Biochemist: The site centres on a tyrosine, with valines and glutamates around it. It belongs to a DUF2461 domain-containing protein from Bacteroidota, and the binder is a helical minibinder of 92 residues.

Target: MIAPSTLTFLSELKANNHKEWFAANRSRYEAARNNFLDFVDHLIDGIAEYDGGVAGLEPKKCMFRINRDIRFSKNKAPYKTNFGAHIAPGGRKSPYAGYYLHLEPGQCFLAGGKYHPQPEELRAIRTHIEGHAPRLRAILAEPEFQAVYGEMKGDSLKTAPKGYPKDHPDLDLIRRKDFFVVHECGEEVMLSEEFADYVVSVFKVVQPLNAFLNEAVG

Starting binder: MKSKQEELDELLRILLERFRREGKKKEVAALFRLRAAIENYLRRGASPKALESIIEFMEELRRSRGLSRKIRRIIEEILEKLREERERLRRR

Backbone model:
């Protein structure tokens, strides 16, 4: 269960995003981080029931750092105002499609699929779609998938990728540059004792998409 | 005077509280998922395909085992309102 103090910490970090405040509040950060890691551990156990690839994964490997990479940013705030976890074989650094939790006051969301694939991954995904498009279309058309996630997000090319005909029958899928979906969480469920079960159930709906993509990436 | 949307929201809230009172944790989680789907439908515009998916999701919830008569009645009332919305969209 996510503790209210975890969300309070993140809200106050957003309002006081500088090193001095963070140092003065490090014990609160550690408590919030441990609460989030415990929550992610429960998610891993729940997801493992339908996706064996994440079984036994350590929560620490899934959690993103709180520090921002500000080298090329106009915004020099040193810390993220969210906790994030990518649950996939190998954790947050995994090339696999997986299950992403974004915990931020007022902006909690869940995601699945593959975000910003590397060029070789994108090529592999396009080849896989070319051989298995009816299966991908069936996954995306499932009633529960449509209700929970809707359409895939992200960018597409305006025309056919290099090496594909402009009249390819599956061009709408092949010209995509991203293969992810998003589910926004309400504040009521985020603070509920049912939140872990809710998250696991939402991720279950995207597991077939992750499996499809991981056949290509893996 | 309550709008049809406000009546639907009230029924979903009552259903959630009854599932919680009866200790049906998985059904409560599923109902939160359904509420989110309905909110997405309303926010993104009235898509007939999305509405059909929401109705089917609610029908599956109705088929859950061990539903009390009161819960079943509330689900039927929710389905009635969703089906009315579907008819309204089909007339467009």
């Amino acid at each position: 269960m996510i503790a209210p103090s975890t969300l309070t910490f993140l809200s106050e970090l957003k309002a006081n995003n500088h090193k001095e405040w963070f140092a003065a509040n490090r014990s609160r950060y550690e408590a919030a981080r441990n609460n989030f890691l415990d929550f992610v551990d429960h998610l891993i156990d729940g997801i493992a029931e339908y996706d064996g690839g994440v079984a036994g994964l350590e929560p620490k490997k899934c959690m993103f750092r709180i520090n921002r990479d500000i080298r090329f940013s106009k915004n020099k705030a040193p810390y993220k105002t969210n906790f994030g976890a990518h649950i996939a074989p190998g954790g947050r650094k995994s090339p696999y499609a997986g299950y992403y939790l974004h915990l931020e006051p007022g902006q909690c969301f869940l995601a699945g699929g593959k975000y910003h694939p590397q060029p070789e991954e994108l090529r592999a995904i396009r080849t896989h779609i070319e051989g298995h498009a009816p299966r991908l279309r069936a996954i995306l058309a499932e009633p529960e998938f449509q209700a929970v996630y809707g359409e895939m997000k992200g960018d597409s090319l305006k025309t056919a990728p290099k090496g594909y005909p402009k009249d390819h029958p599956d061009l709408d899928l092949i010209r995509r540059k991203d293969f992810f979906v998003v589910h926004e969480c309400g504040e009521e469920v985020m603070l509920s004792e049912e939140f872990a079960d809710y998250v696991v159930s939402v991720f279950k709906v995207v597991q077939p998409l992750n499996a499809f993509l991981n056949e290509a990436v893996g | 005077m309550k709008s049809k949307q406000e009546e639907l929201d009230e029924l979903l809230r009552i259903l959630l509280e009854r599932f919680r009172r009866e200790g049906k944790k998985k059904e409560v989680a599923a109902l939160f998922r359904l509420r989110a789907a309905i909110e997405n439908y309303l926010r993104r515009g009235a898509s007939p395909k999305a509405l059909e998916s929401i109705i089917e999701f609610m029908e599956e919830l109705r088929r859950s085992r061990g539903l009390s008569r009161k819960i079943r009645r509330i689900i039927e009332e929710i389905l009635e309102k969703l089906r009315e919305e579907r008819e309204r969209l089909r007339r467009r």

How do they meet?

Structural biologist: Mostly through binder helix 2. Its Ala29, Phe32 and Arg33 gather around that tyrosine, the target's Tyr198. Binder Arg20, Arg33 and Arg35 form salt bridges with target Glu194, Glu144 and Glu188, respectively. Every structure and every effect on binding here is a computed judgement, not a measurement. Each trial edits the best design so far, which we call the reference.

Biochemist: Is binding preserved, improved, or reduced following Phe32Ser + Asn40Asp + Ser53Asp?

Structural biologist: Greatly reduced, in the prediction, and no reliable pose emerges. Binder Phe32 lies against target Glu188, Val189, Ser192 and Tyr198, a surface serine is too small to cover. The new aspartates may also be repelled by this acidic site, but the effects can't be separated.

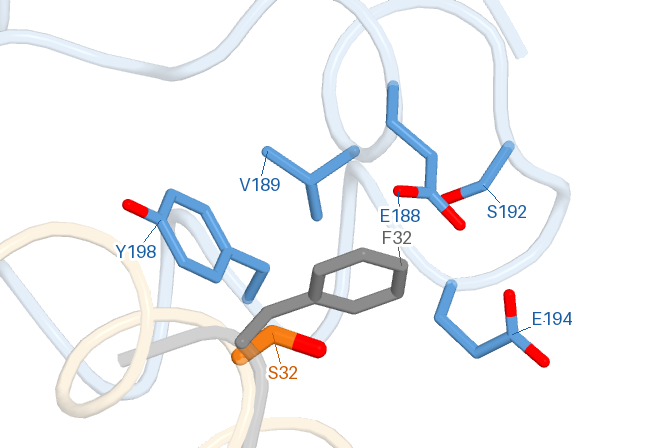
Phe32Ser, with the old side chain in gray, the new in orange, and target residues including Val189 and Tyr198 in blue. The close-ups each come from a single predicted structure, whose polar contacts are dashed; the text follows the consensus of the predictions, so the two can differ.

Biochemist: After Ala29Val + Phe32Tyr + Ala37Met, does the binder bind more or less avidly?

Structural biologist: More avidly, the prediction suggests, so this becomes the reference. Binder Tyr32 keeps the ring's contacts and adds a hydrogen bond to target Glu188. Binder Val29 now reaches target Glu194, and Met37 extends from target Ala147 to Val148, although binder Arg33 lets go of target Val148 and Ser201. Fuller packing probably helps, but the edits share the credit.

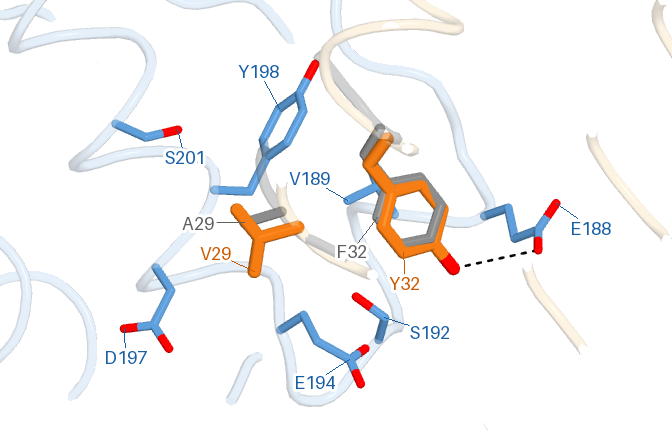
Phe32Tyr and Ala29Val beside target Glu188, Glu194 and Tyr198.

Biochemist: Is it a worse binder than the reference after Met37Lys + Lys49Glu + Glu80Arg?

Structural biologist: No, it is predicted to bind about the same, and the reference stays. Binder Lys37 trades contact with target Val148 for a salt bridge to Glu144, while binder Tyr32 loses its hydrogen bond. Gains and losses may cancel. Neither Glu49 nor Arg80 of the binder holds a lasting contact.

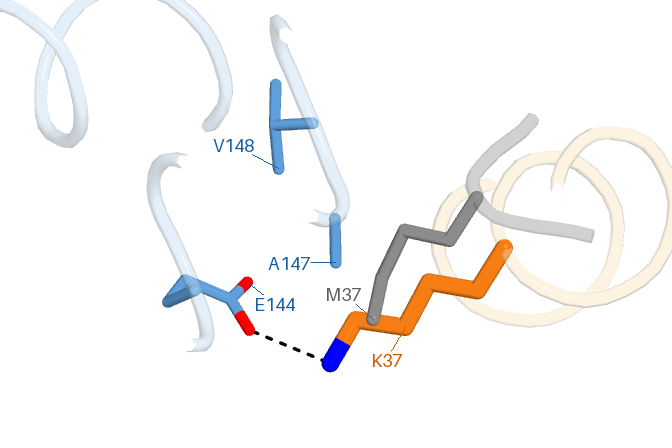
Met37Lys near target Glu144, Ala147 and Val148.

Biochemist: Explain what Arg33Asp + Ala36Ile + Arg44Lys does to binding.

Structural biologist: It severely impairs predicted binding, leaving no trustworthy pose. Binder Arg33 pairs with target Glu144 and rests on Tyr198 and Val202, whereas aspartate would be shorter and repel that glutamate. Isoleucine might also crowd target His183 and Tyr198, which binder Ala36 just grazes. Both explanations are inferences.

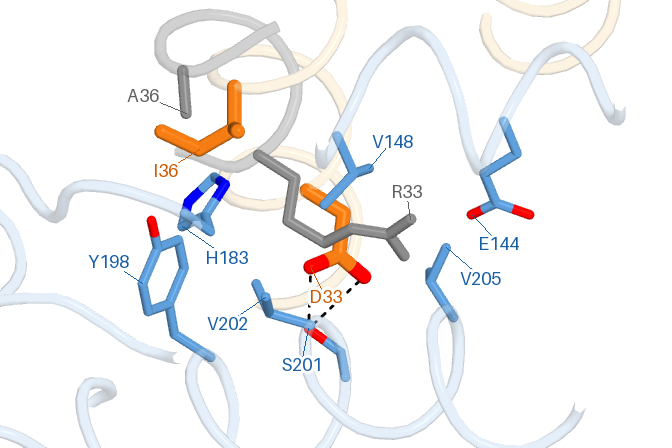
Arg33Asp and Ala36Ile with target Glu144, His183 and Tyr198.

Biochemist: Does Leu16Val + Arg44Gln preserve, improve, or reduce binding?

Structural biologist: Predicted binding is preserved, with no gain to carry forward. Binder Arg44 hydrogen-bonds to the backbone of target Tyr149 and Val182, but sits near the target's positive Lys153. Glutamine keeps the Tyr149 bond, and relief from repulsion may offset its lost contacts. Shortening binder Leu16 removes only a faint touch on target Glu188.

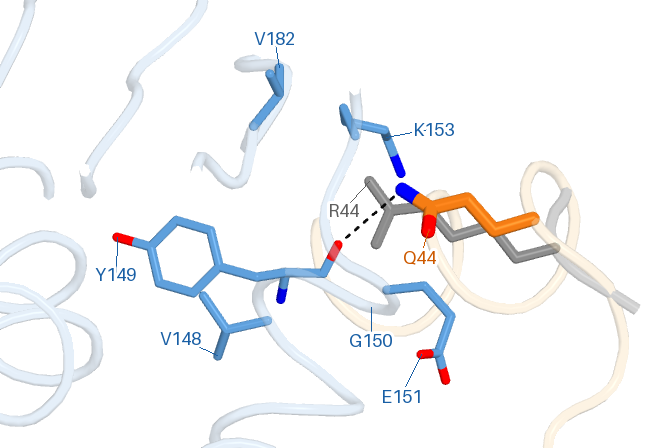
Arg44Gln beside target Tyr149, Lys153 and Val182.

Biochemist: With Tyr32Val + Arg44Tyr, is binding more or less avid?

Structural biologist: Far less avid, as modelled, and the binder finds no settled placement. Valine probably can't replace the ring against target Val189 and Tyr198, and tyrosine may not reproduce binder Arg44's bonds to the target backbone. Either edit could be responsible.

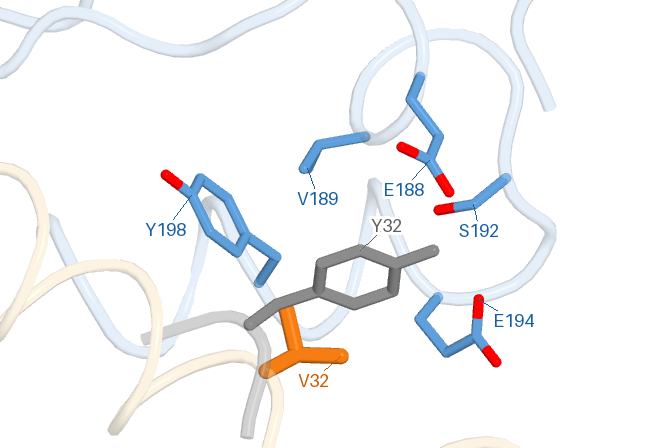
Tyr32Val facing target Glu188, Val189 and Tyr198.

Biochemist: Is the binder worse than the reference after Tyr32Arg alone?

Structural biologist: Yes, it is predicted to bind far worse. Arginine gains a salt bridge to target Glu194 but leaves Glu188 and Ser192, and binder Val29 slips off target Tyr198. Since this edit stands alone, it suggests that a complementary charge is a poor substitute for a broad, flat ring here.

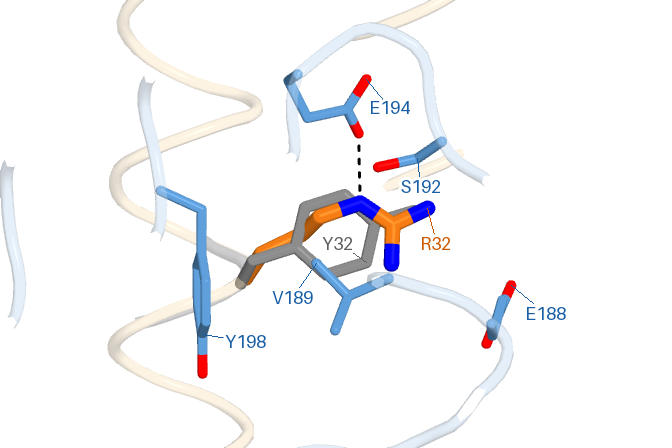
Tyr32Arg among target Glu188, Glu194 and Tyr198.

Biochemist: What does Leu11Ile + Ile75Val do to binding?

Structural biologist: It greatly enhances predicted binding, and both edits join the reference. These positions, on binder helices 1 and 4, have no stable contact with the target before or after. Elsewhere, binder Arg33 regains its hydrogen bond to target Ser201 while leaving Val202, and binder Lys49 settles against target Pro143 and Gln146. The helices may pack together differently, but the contacts don't explain so large a gain.

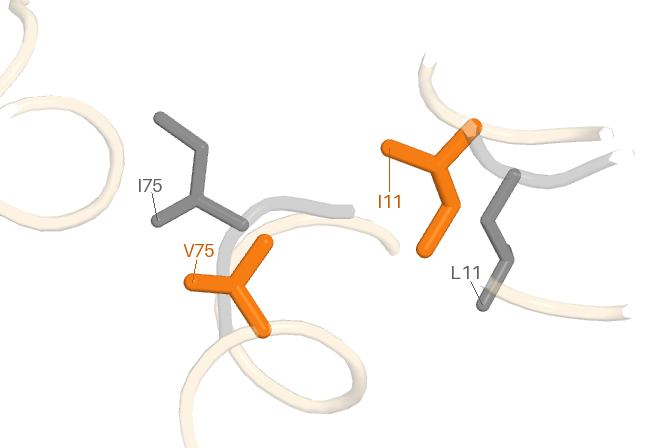
Leu11Ile and Ile75Val, with no target residue near enough to draw.

Biochemist: Is binding preserved, improved, or reduced following Arg43Asp + Lys49Glu?

Structural biologist: Reduced, by prediction. Binder Arg43's salt bridge to target Glu184 disappears, and binder residue 49 shifts from target Pro143 to Ala141 while still touching Gln146. Both edits turn positive charge negative near an acidic surface, which plausibly accounts for the loss.

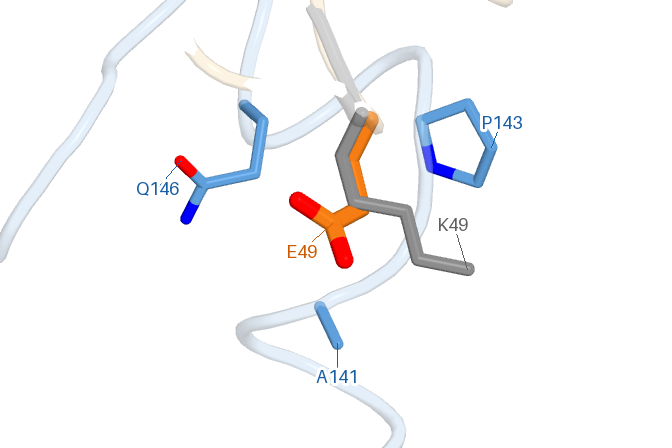
Lys49Glu near target Ala141, Pro143 and Gln146.

Biochemist: After Met37Arg + Ser53Asn, does it bind more or less avidly?

Structural biologist: Much less avidly, the prediction suggests. Binder Arg37 bridges to target Glu144 but gives up Val148, and binder residue 53 loses target Pro143. The binder's Tyr32, Asn40 and Arg43 also lose polar contacts. Lysine makes the same trade at position 37 in an earlier, neutral trial, so positive charge alone is an unlikely cause. Arginine's bulk or the asparagine may be to blame.

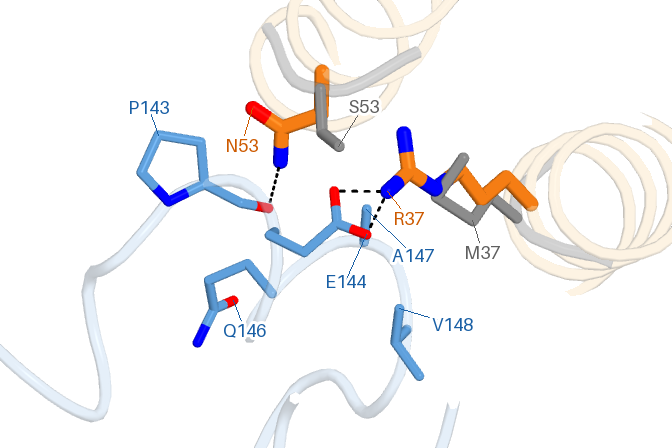
Met37Arg and Ser53Asn beside target Pro143, Glu144 and Val148.

Biochemist: Does Val28Leu + Ala36Leu + Arg43His make a worse binder than the reference?

Structural biologist: Yes, far worse in the prediction, with no dependable pose. In the reference, binder Val28 touches target Glu194 and binder Arg43 pairs with target Glu184, a salt bridge that mostly neutral histidine is unlikely to keep. Both trials that enlarge binder Ala36 lose the pose, hinting at limited room, though neither isolates it.

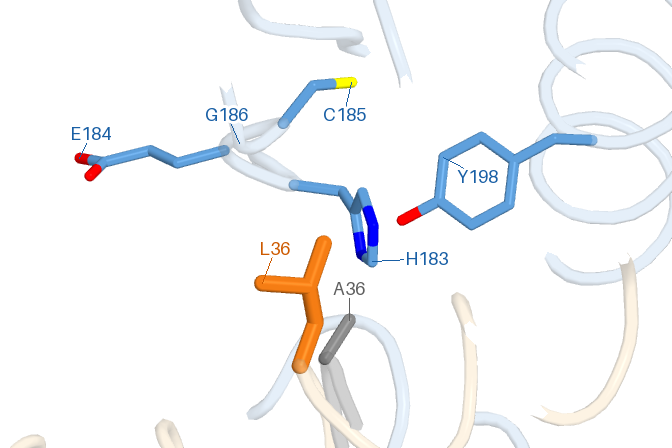
Ala36Leu near target His183, Glu184 and Tyr198.

Biochemist: Explain what Leu12Phe does to binding.

Structural biologist: It impairs computed binding. Neither side chain at this position on binder helix 1 engages the target, so the contacts offer no explanation. The larger ring might disturb the binder's own packing.

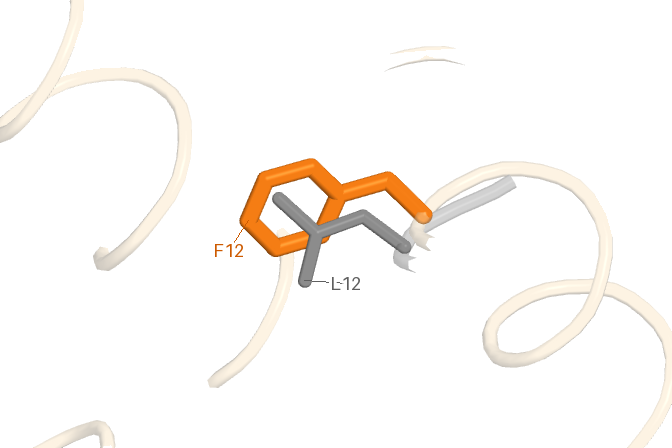
Leu12Phe, with no target residue close enough to show.

Biochemist: Following Ser53Ala + Leu89Arg, is binding preserved, improved, or reduced?

Structural biologist: Reduced, as modelled. Binder Ala53 touches target Pro143 just as serine does, and binder position 89 stays out of the interface. The hydrogen bond from binder Tyr32 to target Glu188 goes, but that need not be the cause, and the reason remains unclear.

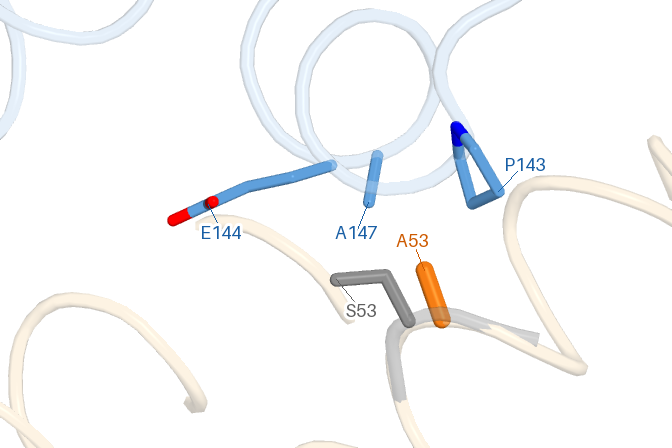
Ser53Ala beside target Pro143, Glu144 and Ala147.

Biochemist: After Met37Val + Arg43Lys + Lys49Glu, is the target bound more or less avidly?

Structural biologist: Far less avidly, by prediction. Locally little changes: binder Val37 still meets target Ala147 and Val148, Lys43 still pairs with target Glu184, and Glu49 keeps target Gln146 while losing Pro143. However, binder Arg33 and Asn40 lose hydrogen bonds, and Arg44 no longer lies against target Tyr149. Shorter side chains may keep their partners yet seat the helix less well.

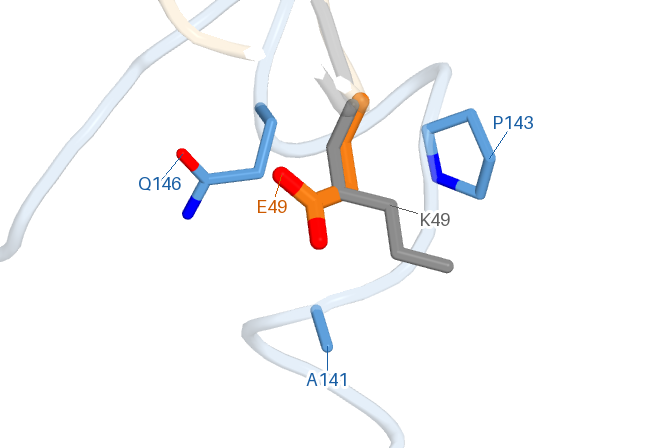
Lys49Glu with target Ala141, Pro143 and Gln146.

Biochemist: Is it a worse binder than the reference after Ile54Leu?

Structural biologist: No, it is predicted to bind better, and it becomes the reference. On binder helix 3, Ile54 makes no lasting target contact, and leucine only brushes target Ala147. Yet binder Asn40 moves its hydrogen bond from the backbone of target Val148 to that of Glu184, binder Arg43 leans onto that glutamate, and binder Arg44 picks up the Val148 backbone. Binder Lys49 leaves target Pro143 and Gln146. Moving the side chain's branch point may adjust how helix 2 sits.

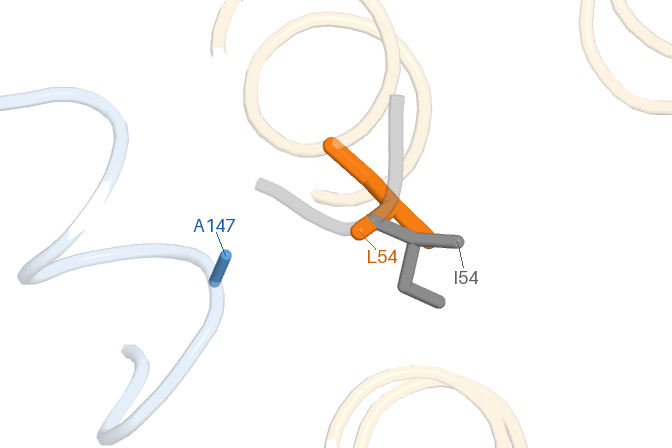
Ile54Leu near target Ala147, with the old binder laid onto the new pose.

Biochemist: What does Tyr32Ile + Glu56Arg do to binding?

Structural biologist: It sharply impairs predicted binding. Binder Ile32 keeps target Val189 and Tyr198 and adds Glu194, but loses Glu188 and Ser192, much as arginine does there. Binder Arg44 also loses bonds to the target backbone, while binder residue 56 touches target Pro143 either way. The missing ring is the likelier cause, though the charge reversal may contribute.

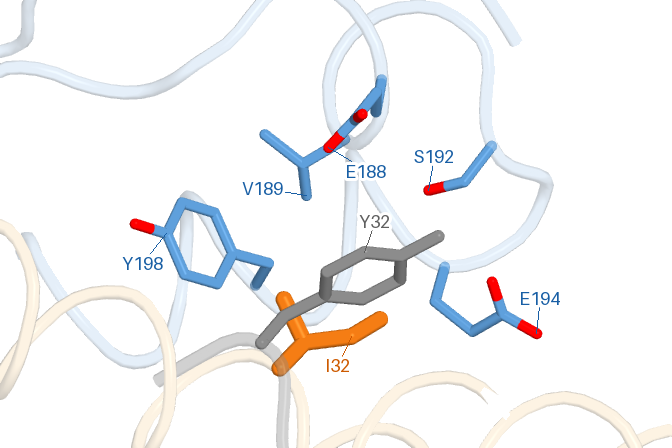
Tyr32Ile facing target Glu188, Val189, Ser192 and Tyr198.

Biochemist: Which design is best overall?

Structural biologist: The one carrying Leu11Ile + Ala29Val + Phe32Tyr + Ala37Met + Ile54Leu + Ile75Val. It is predicted to bind far better than the start, with a confidently modelled interface.

Final binder: MKSKQEELDEILRILLERFRREGKKKEVVALYRLRAMIENYLRRGASPKALESLIEFMEELRRSRGLSRKIRRIVEEILEKLREERERLRRR

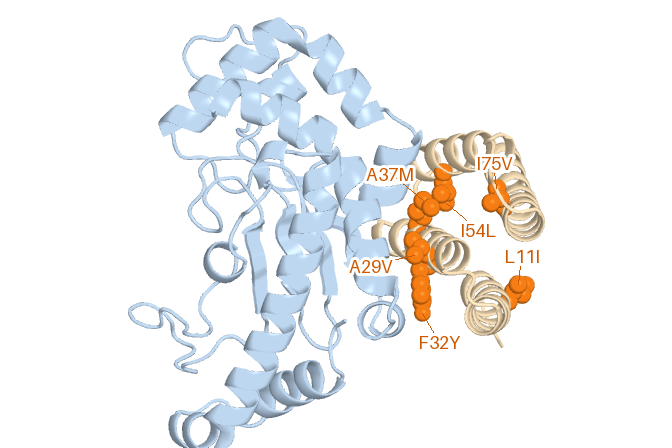
The final complex, with the target in pale blue, the binder in pale orange, and side chains that differ from the start as orange spheres.

Biochemist: So what does this target want from a binder?

Structural biologist: Most clearly, the predictions favor an aromatic ring at binder position 32, spanning target Glu188, Val189, Ser192 and Tyr198. The ring seems to matter more than tyrosine's hydrogen bond, which the final design lacks. Alongside it, they favor a design with hydrophobic Val29 against target Tyr198 and Met37 against target Ala147 and Val148.

Around that patch, the favored binder pairs arginines 20, 33, 35 and 43 with target Glu194, Glu144, Glu188 and Glu184, though no trial isolates these pairs. Binder positions 40 and 44 hydrogen-bond to the target backbone, and glutamine appears tolerable at 44. Conservative aliphatic edits outside the main contacts, at binder position 54 and at 11 and 75 together, are favored too.

The predictions count against removing the ring at binder position 32 or putting phenylalanine at 12. Less certainly, because those edits come in groups, they also discourage enlarging binder Ala36 or turning acidic side chains toward this already acidic site.